Side-Chain Substitutions in a Nanobody Facing a BON Domain-Containing Protein

The target is a BON domain-containing protein from Kineococcus.

Target sequence: MEPLIVQRLRDAAEDRRVDPDRTADVTLHLIGGRSLTGSVLAVEDGAAYLDLTGVPTVVDLTTIVAAD
Starting nanobody, numbered sequentially along the chain: EVQLVESGGGVVQPGGSLRLSCAASGSIRGLLAMAWYRQAPGKQRELVALIESGGRIKSADSVKGRFTISRVNAKDTVYLQMNSLRPEDTALYYCYMEEIRPGRYLEYWGQGTLVTVSS

Predicted structure:
């Protein structure tokens, strides 16, 4: 059973797949206090793939403390 | 870079069938997902059908029971079998593939093939 944060990220990626012309951003809050905001492209192999203003960025799921 | 080329579009009467093909310039084994999208004039692009690397298939409610996505890895080709076509299926149909490589998320789009369903 996956943590709720991971399920939220999978749902965001699925929403993007269904409606690719409408982008909904997610803000990830990381260990250490940093935040990243972007659209979720995929969740695979322990990582979330985000688009940060056109720059694909990979985030280890274990470093995410909150998503909103 | 992988290039996608769609074919098989055309004009067909309501109730007819078409089979769309999408040939990839590289291996489709191990891709995260492959899909067909469509866009009718004045409307947003919508997902028609998608197949994930593990074989799970998703289809839009409007095409369930009528359209079937499939793939043949040996030919690096994805298909959309469209049966019982209706005028509202008229659209430009796009092939889509997505891939994850170490540290990279990649999307590939075809240029589209036109399907017109009219009497």
């Amino acid at each position: 059973m996956e943590p709720l944060i991971v399920q939220r990220l999978r749902d965001a990626a699925e929403d993007r797949r269904v409606d690719p012309d409408r982008t909904a951003d997610v803000t990830l809050h990381l260990i250490g206090g940093r935040s990243l905001t972007g659209s979720v492209l995929a969740v695979e192999d322990g990582a979330a793939y985000l688009d940060l203003t056109g720059v694909p960025t990979v985030v280890d799921l274990t470093t995410i403390v909150a998503a909103d | 870079e992988v290039q996608l080329v769609e074919s098989g579009g055309g004009v067909v009467q309501p109730g007819g069938s078409l089979r769309l093909s999408c040939a990839a310039s590289g291996s489709i084994r191990g891709l995260l997902a492959m899909a067909w999208y469509r866009q009718a004039p004045g409307k947003q692009r919508e997902l028609v059908a998608l197949i994930e690397s593990g074989g799970r298939i998703k289809s839009a409610d409007s095409v369930k029971g009528r359209f079937t996505i499939s793939r043949v890895n040996a030919k690096d080709t994805v298909y959309l079998q469209m049966n019982s076509l209706r005028p509202e299926d008229t659209a430009l149909y796009y092939c889509y593939m997505e891939e994850i490589r170490p540290g990279r998320y990649l999307e590939y789009w075809g240029q589209g093939t036109l399907v017109t369903v009219s009497s």

All the structures and binding effects described here were computed by a structure prediction model; none was measured in a laboratory.

1. The first step made the substitution I57T in CDR2 of the starting design, which served as the reference. It brought a predicted loss, so the reference stayed unchanged. Ile57 had made no steady contact with the target, and the model could not place Thr57 with confidence. The swap exchanged a greasy side chain for a smaller, more polar one, but since no contact was there to lose, the contacts do not explain the decline.

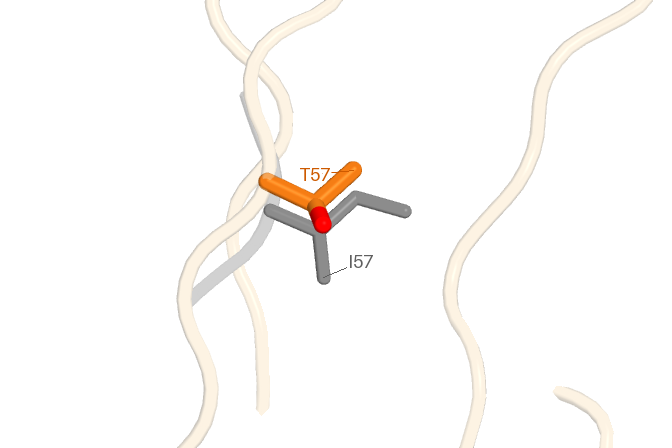
Close-up of I57T, with the old side chain in gray and the new one in orange; target residues would be blue, but none lies close enough to be drawn. The close-ups each come from a single predicted structure, whose polar contacts are dashed; a bond that most other predictions lack is treated as absent in the text.

2. Step 2 tested I100V in CDR3. Computed binding was essentially level with the reference, which was therefore kept. Ile100 had rested against target Glu44 and Tyr49, and Val100 kept both contacts. The likely reason for the small effect is that valine is also a branched, nonpolar side chain, only slightly smaller. Elsewhere in the model, the binder's Arg56 came close to target Arg17, a pairing of like charges.

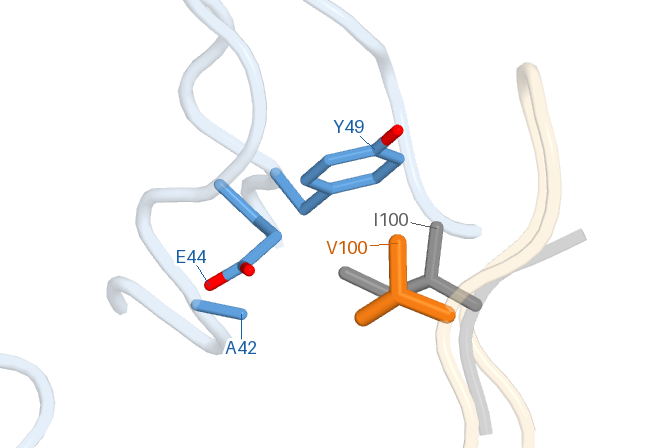
Close-up of I100V with target residues Ala42, Glu44 and Tyr49.

3. In step 3, Y96G + Y105L changed two CDR3 tyrosines together. The pair badly underperformed the reference in silico and was not carried forward. Tyr96 had made only slight contact with target Arg16, whereas Tyr105 had covered target Leu41, Ala42 and Tyr49. Neither replacement was placed with confidence. Losing the aromatic ring at 105 may have mattered, because leucine offers a smaller nonpolar surface, but the pair alone cannot show which substitution did the harm.

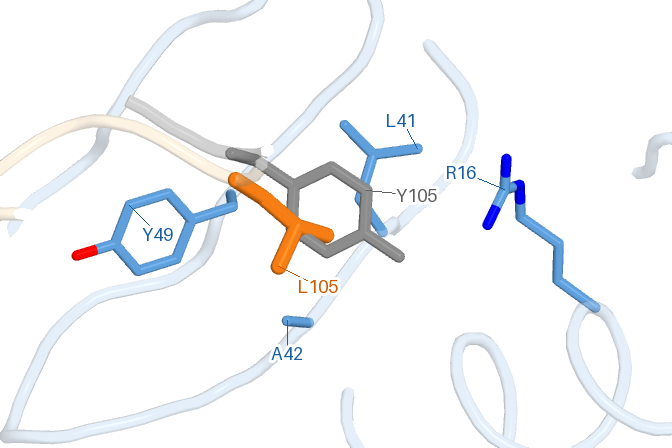
Close-up of Y105L, laid onto the earlier design's pose, with target residues Arg16, Leu41, Ala42 and Tyr49.

4. Step 4 combined L50V in CDR2 with Y105G in CDR3. A large predicted loss followed, and the reference stood. Leu50 had packed against target Arg17, and Tyr105 against Leu41, Ala42 and Tyr49 of the target; the model held neither new residue in a reliable position. Glycine has no side chain with which to replace the tyrosine's contacts, a plausible source of trouble, though the shortening at 50 could have contributed too.

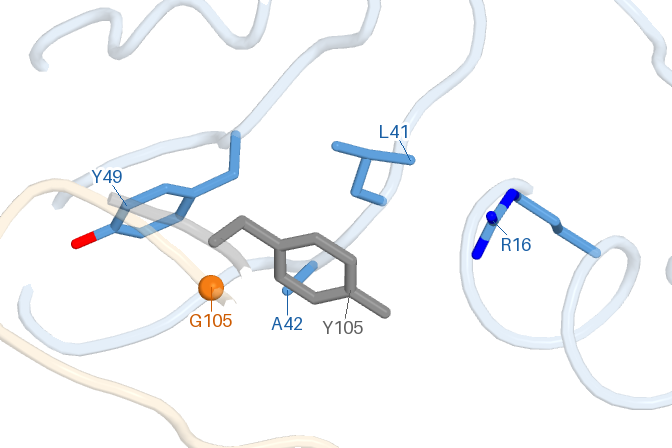
Close-up of Y105G, laid onto the earlier design's pose, with target residues Arg16, Leu41, Ala42 and Tyr49.

5. Step 5 placed two acids in CDR3, I100E + G103D. Computed binding went down sharply, and the pair was dropped. Ile100 had lain against target Glu44 and Tyr49, while Gly103 had only grazed target Val58. Neither acid was positioned confidently. At 100, a negative charge would have faced the like charge of Glu44, which probably counted against it, but the separate effect of G103D remained unknown.

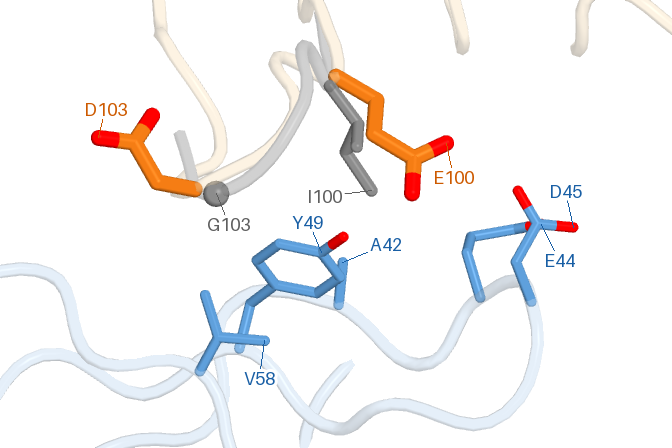
Close-up of I100E and G103D, laid onto the earlier design's pose, with target residues Ala42, Glu44, Asp45, Tyr49 and Val58.

6. Step 6 joined E98D to Y105L, both in CDR3. Again the result was a large predicted loss, leaving the reference in place. Glu98 had formed a salt bridge with target Arg17, and Tyr105 had packed on target Leu41, Ala42 and Tyr49. Confidence in the placement of both new residues was lacking. Aspartate keeps the negative charge but is shorter, so it may have reached Arg17 less well; the loss of the ring at 105 is an equally open explanation.

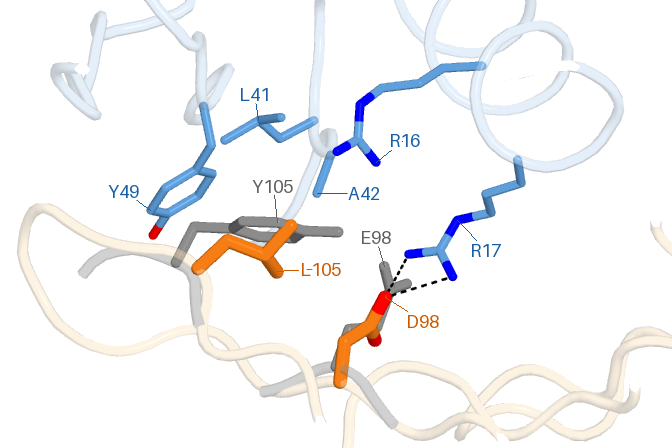
Close-up of Y105L and E98D with target residues Arg16, Arg17, Leu41, Ala42 and Tyr49.

7. Step 7 introduced R29D in CDR1 and G103R in CDR3. This pair strongly outperformed the reference in silico and became the new reference. Position 29 made no steady contact with the target before or after. Gly103 had scarcely met target Val58; Arg103 packed against it, and its backbone formed a hydrogen bond to target Tyr49. The larger side chain at 103 probably supplied useful contact surface, although R29D was never separated from it and may have had a share.

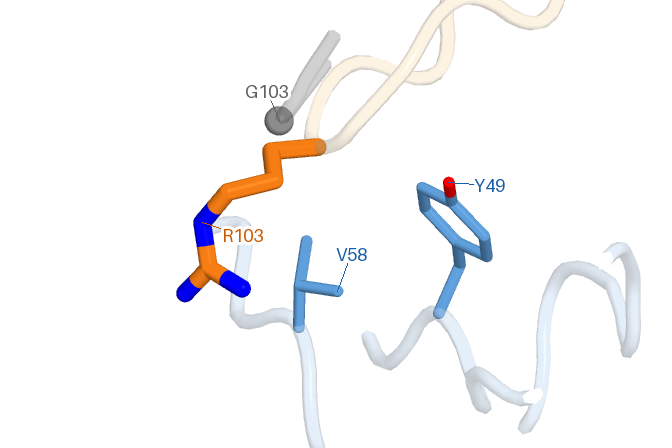
Close-up of G103R with target residues Tyr49 and Val58.

8. Step 8 applied E99Q in CDR3. It gave a further predicted gain and was carried forward. Neither Glu99 nor Gln99 steadily touched the target, but in the new model the binder's Tyr105 gained a hydrogen bond to target Arg16. That added polar contact may account for some of the improvement; how a substitution at 99 brought it about is not evident from the contacts.

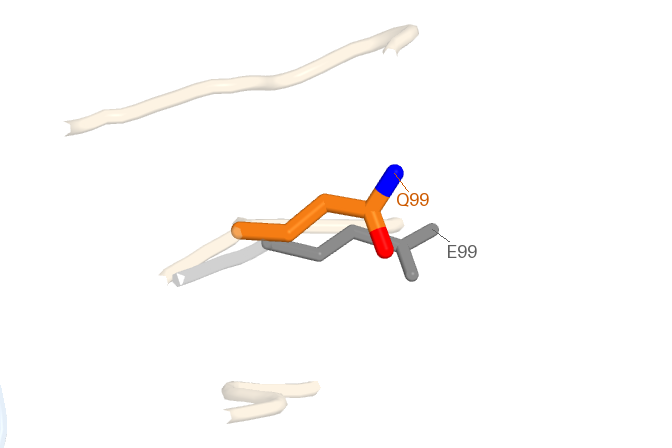
Close-up of E99Q, with no target residue close enough to be drawn.

9. Step 9 returned to position 100 with I100W. Computed binding fell steeply, so the reference held. Ile100 had been resting on target Tyr49. Trp100 kept that contact and added target Pro56, Thr57 and Val58, yet the whole pose shifted. Leu32 gained packing on target Ala42 and Tyr49, and Glu52 a salt bridge with target Arg10, while Tyr37 lost its packing on target Arg17 and Pro20 and Arg45 its backbone hydrogen bond to target Asp21. Tryptophan was probably too bulky for the original arrangement: more contact at one position did not make a better interface.

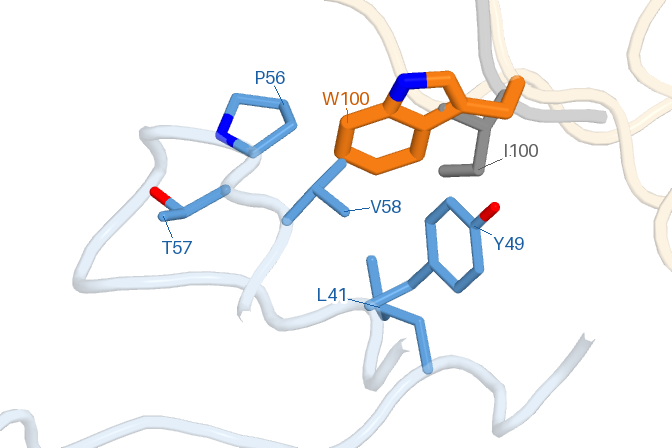
Close-up of I100W, with the old binder laid onto the new pose, and target residues Leu41, Tyr49, Pro56, Thr57 and Val58.

10. Step 10 tried I100R at the same CDR3 position. This too was a large predicted loss, and the reference was retained. The nonpolar contact of Ile100 with target Tyr49 gave way to an arginine that the model could not settle confidently. A long, charged side chain seems a poor substitute for a compact greasy one here, even with the acidic Glu44 of the target nearby.

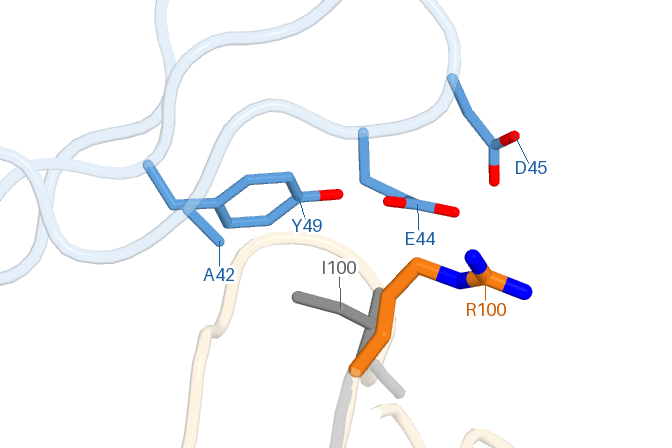
Close-up of I100R, laid onto the earlier design's pose, with target residues Ala42, Glu44, Asp45 and Tyr49.

11. Step 11 paired A33L in CDR1 with P102R in CDR3. The combination outperformed the reference in silico and replaced it. Ala33 had hardly reached target Arg17, but Leu33 packed against it; position 102 touched nothing steadily in either design. Glu98 also gained packing on Arg17, and Gln44 a hydrogen bond to target Asp21. In exchange, Tyr37 lost its packing on target Pro20, and Arg45 its packing on Asp21 and backbone hydrogen bond to it. Leucine's greater size plausibly helped, but the contribution of P102R was not isolated.

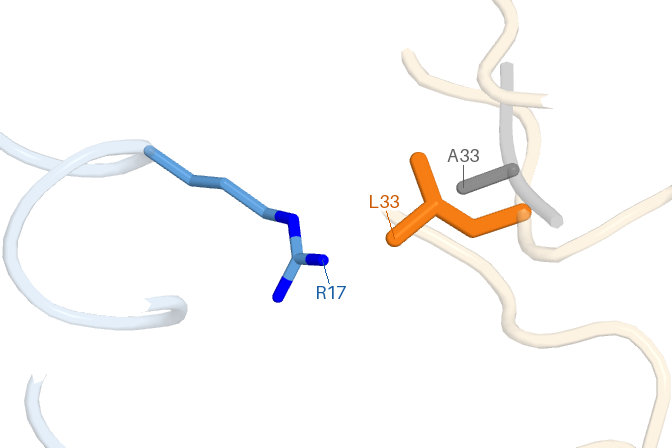
Close-up of A33L with target residue Arg17.

12. Step 12 tested Y105H in CDR3. The prediction showed no meaningful change, and the reference remained. Tyr105 had packed on target Leu41, Ala42 and Tyr49; His105 kept Leu41 and Tyr49 but lost Ala42. Histidine is smaller but still aromatic, which may be why it served nearly as well.

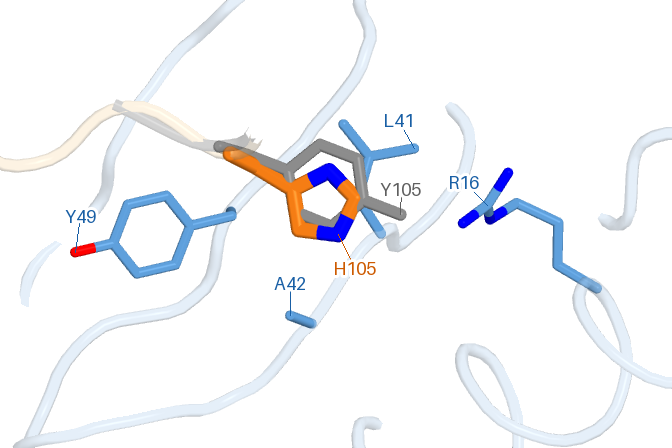
Close-up of Y105H with target residues Arg16, Leu41, Ala42 and Tyr49.

13. Step 13 made Y96S in CDR3. Computed binding stayed about where it was, so the substitution was not adopted. Tyr96 had only brushed target Arg16, and Ser96 made no steady contact, so there was little to lose. Around it, Tyr37 and Arg45 gained packing on target Pro20, and Arg45 a backbone hydrogen bond to target Asp21, while Gln44 lost its own hydrogen bond to Asp21.

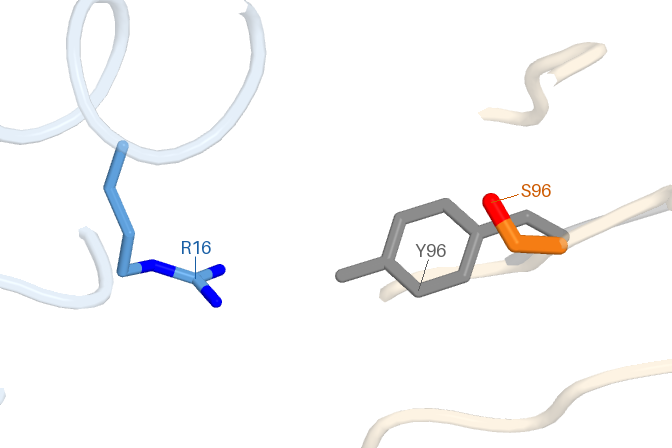
Close-up of Y96S with target residue Arg16.

14. Step 14 combined I100L with R103G, both in CDR3. The pair fell far below the reference in silico and was rejected. Ile100 had packed on target Glu44 and Tyr49, and Arg103 had formed a salt bridge with target Asp60. Neither new residue was confidently placed. Glycine cannot supply the positive charge that faced Asp60, a likely part of the loss, but the subtler change from isoleucine to leucine cannot be cleared of blame.

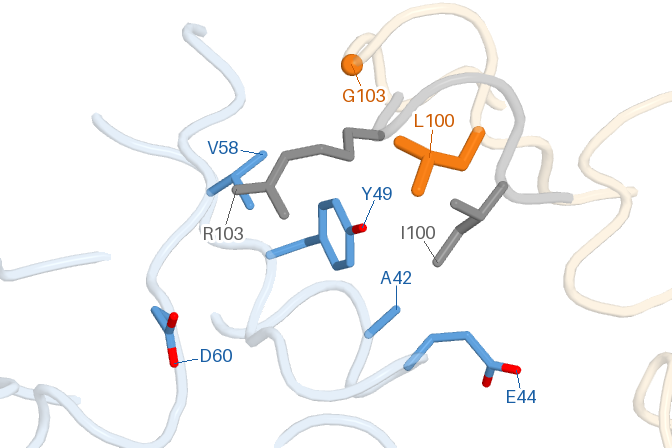
Close-up of I100L and R103G with target residues Ala42, Glu44, Tyr49, Val58 and Asp60.

15. Step 15 brought together Q99R and Y105L in CDR3. A large predicted loss resulted, and the reference was kept. Position 99 still had no steady contact with the target. Leu105 held on to target Leu41 but gave up Ala42 and Tyr49, consistent with its lack of an aromatic ring. Gln44 lost its hydrogen bond to target Asp21, and Glu98 its packing on target Arg17. New contacts did not make up for this: Tyr37 packed on target Pro20, and salt bridges formed from Arg45 to Asp21 and from Lys58 to target Glu14. Q99R may also have contributed.

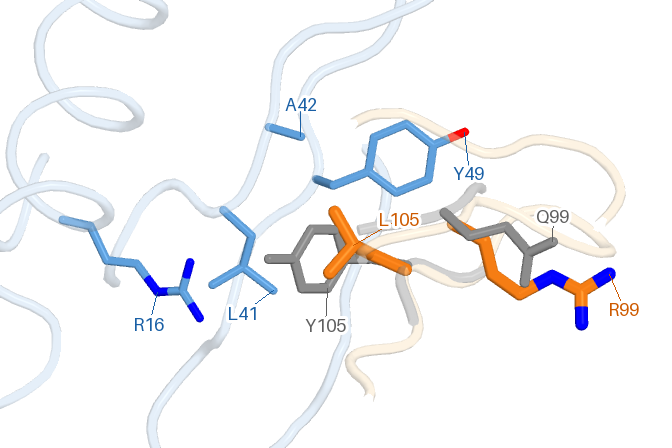
Close-up of Y105L and Q99R with target residues Arg16, Leu41, Ala42 and Tyr49.

16. Step 16 changed R56V in CDR2 and R103H in CDR3. The pair underperformed the reference in silico, a plain loss, and was set aside. Arg56 had formed a salt bridge with target Glu14, and Arg103 one with target Asp60. Val56 made no steady contact, and His103 only skimmed target Tyr49 and Val58. Lys58 picked up a salt bridge with Glu14, but this evidently did not compensate. The loss of two charge pairings offers a reasonable explanation, without showing which mattered more.

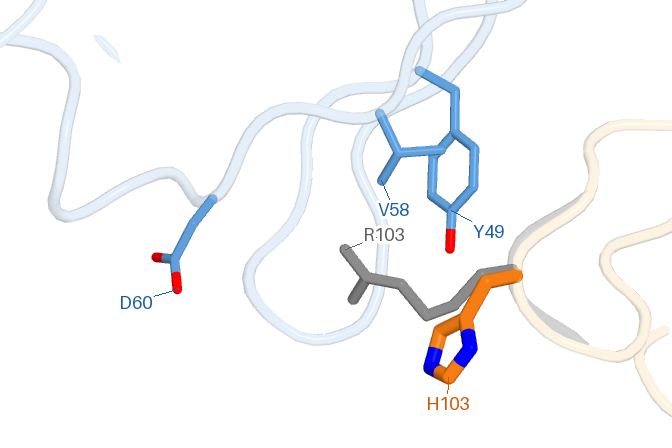
Close-up of R103H with target residues Tyr49, Val58 and Asp60.

The overall best design was therefore the reference set in step 11, carrying R29D, G103R, E99Q, A33L and P102R. Its predicted gain over the starting nanobody was large.

Final nanobody sequence: EVQLVESGGGVVQPGGSLRLSCAASGSIDGLLLMAWYRQAPGKQRELVALIESGGRIKSADSVKGRFTISRVNAKDTVYLQMNSLRPEDTALYYCYMEQIRRRRYLEYWGQGTLVTVSS

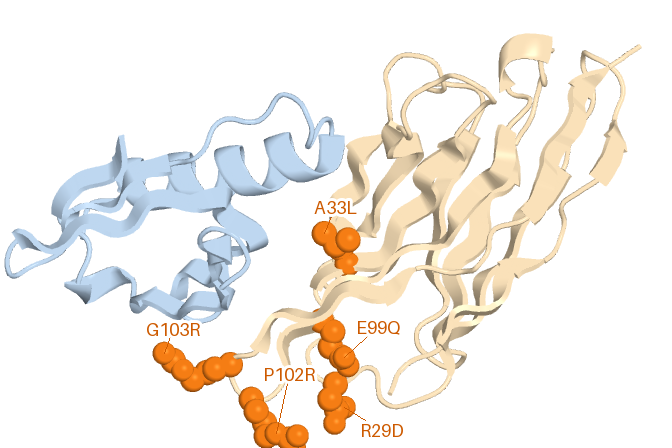
The whole final complex, with the target in pale blue, the binder in pale orange and the side chains that differ from the start as orange spheres.

What this target wants from a binder, as far as the predictions show, is a compact nonpolar and aromatic core in CDR3 with well-matched charges around it. At position 100, facing target Glu44 and Tyr49, they favor isoleucine or valine. Tryptophan and arginine each brought large losses alone, so bulk and charge are best avoided there; glutamate and leucine failed only in combinations.

At 105, an aromatic side chain is favored against target Leu41 and Tyr49: tyrosine and histidine scored alike. Leucine accompanied a large loss with three different partners, which makes it suspect, though it was never tested alone. Glycine failed in a pair as well.

Position 103 appears to suit arginine, close to target Val58 and Asp60. Every design that replaced it lost ground, but always alongside another substitution, and its arrival coincided with R29D. Leucine at 33 offers packing on target Arg17, with the same doubt over its partner P102R. Glutamine at 99 is favored over glutamate, despite touching nothing.

For charge, the predictions favor keeping an acid at 98 against target Arg17, and basic residues at 56 and 58 near target Glu14, though none of these was tested in isolation. Glu52 lies close to Glu14 in the final model, a like-charge pairing that no step addressed. Position 96 tolerates serine, while Ile57 is best left alone, for reasons the contacts do not reveal.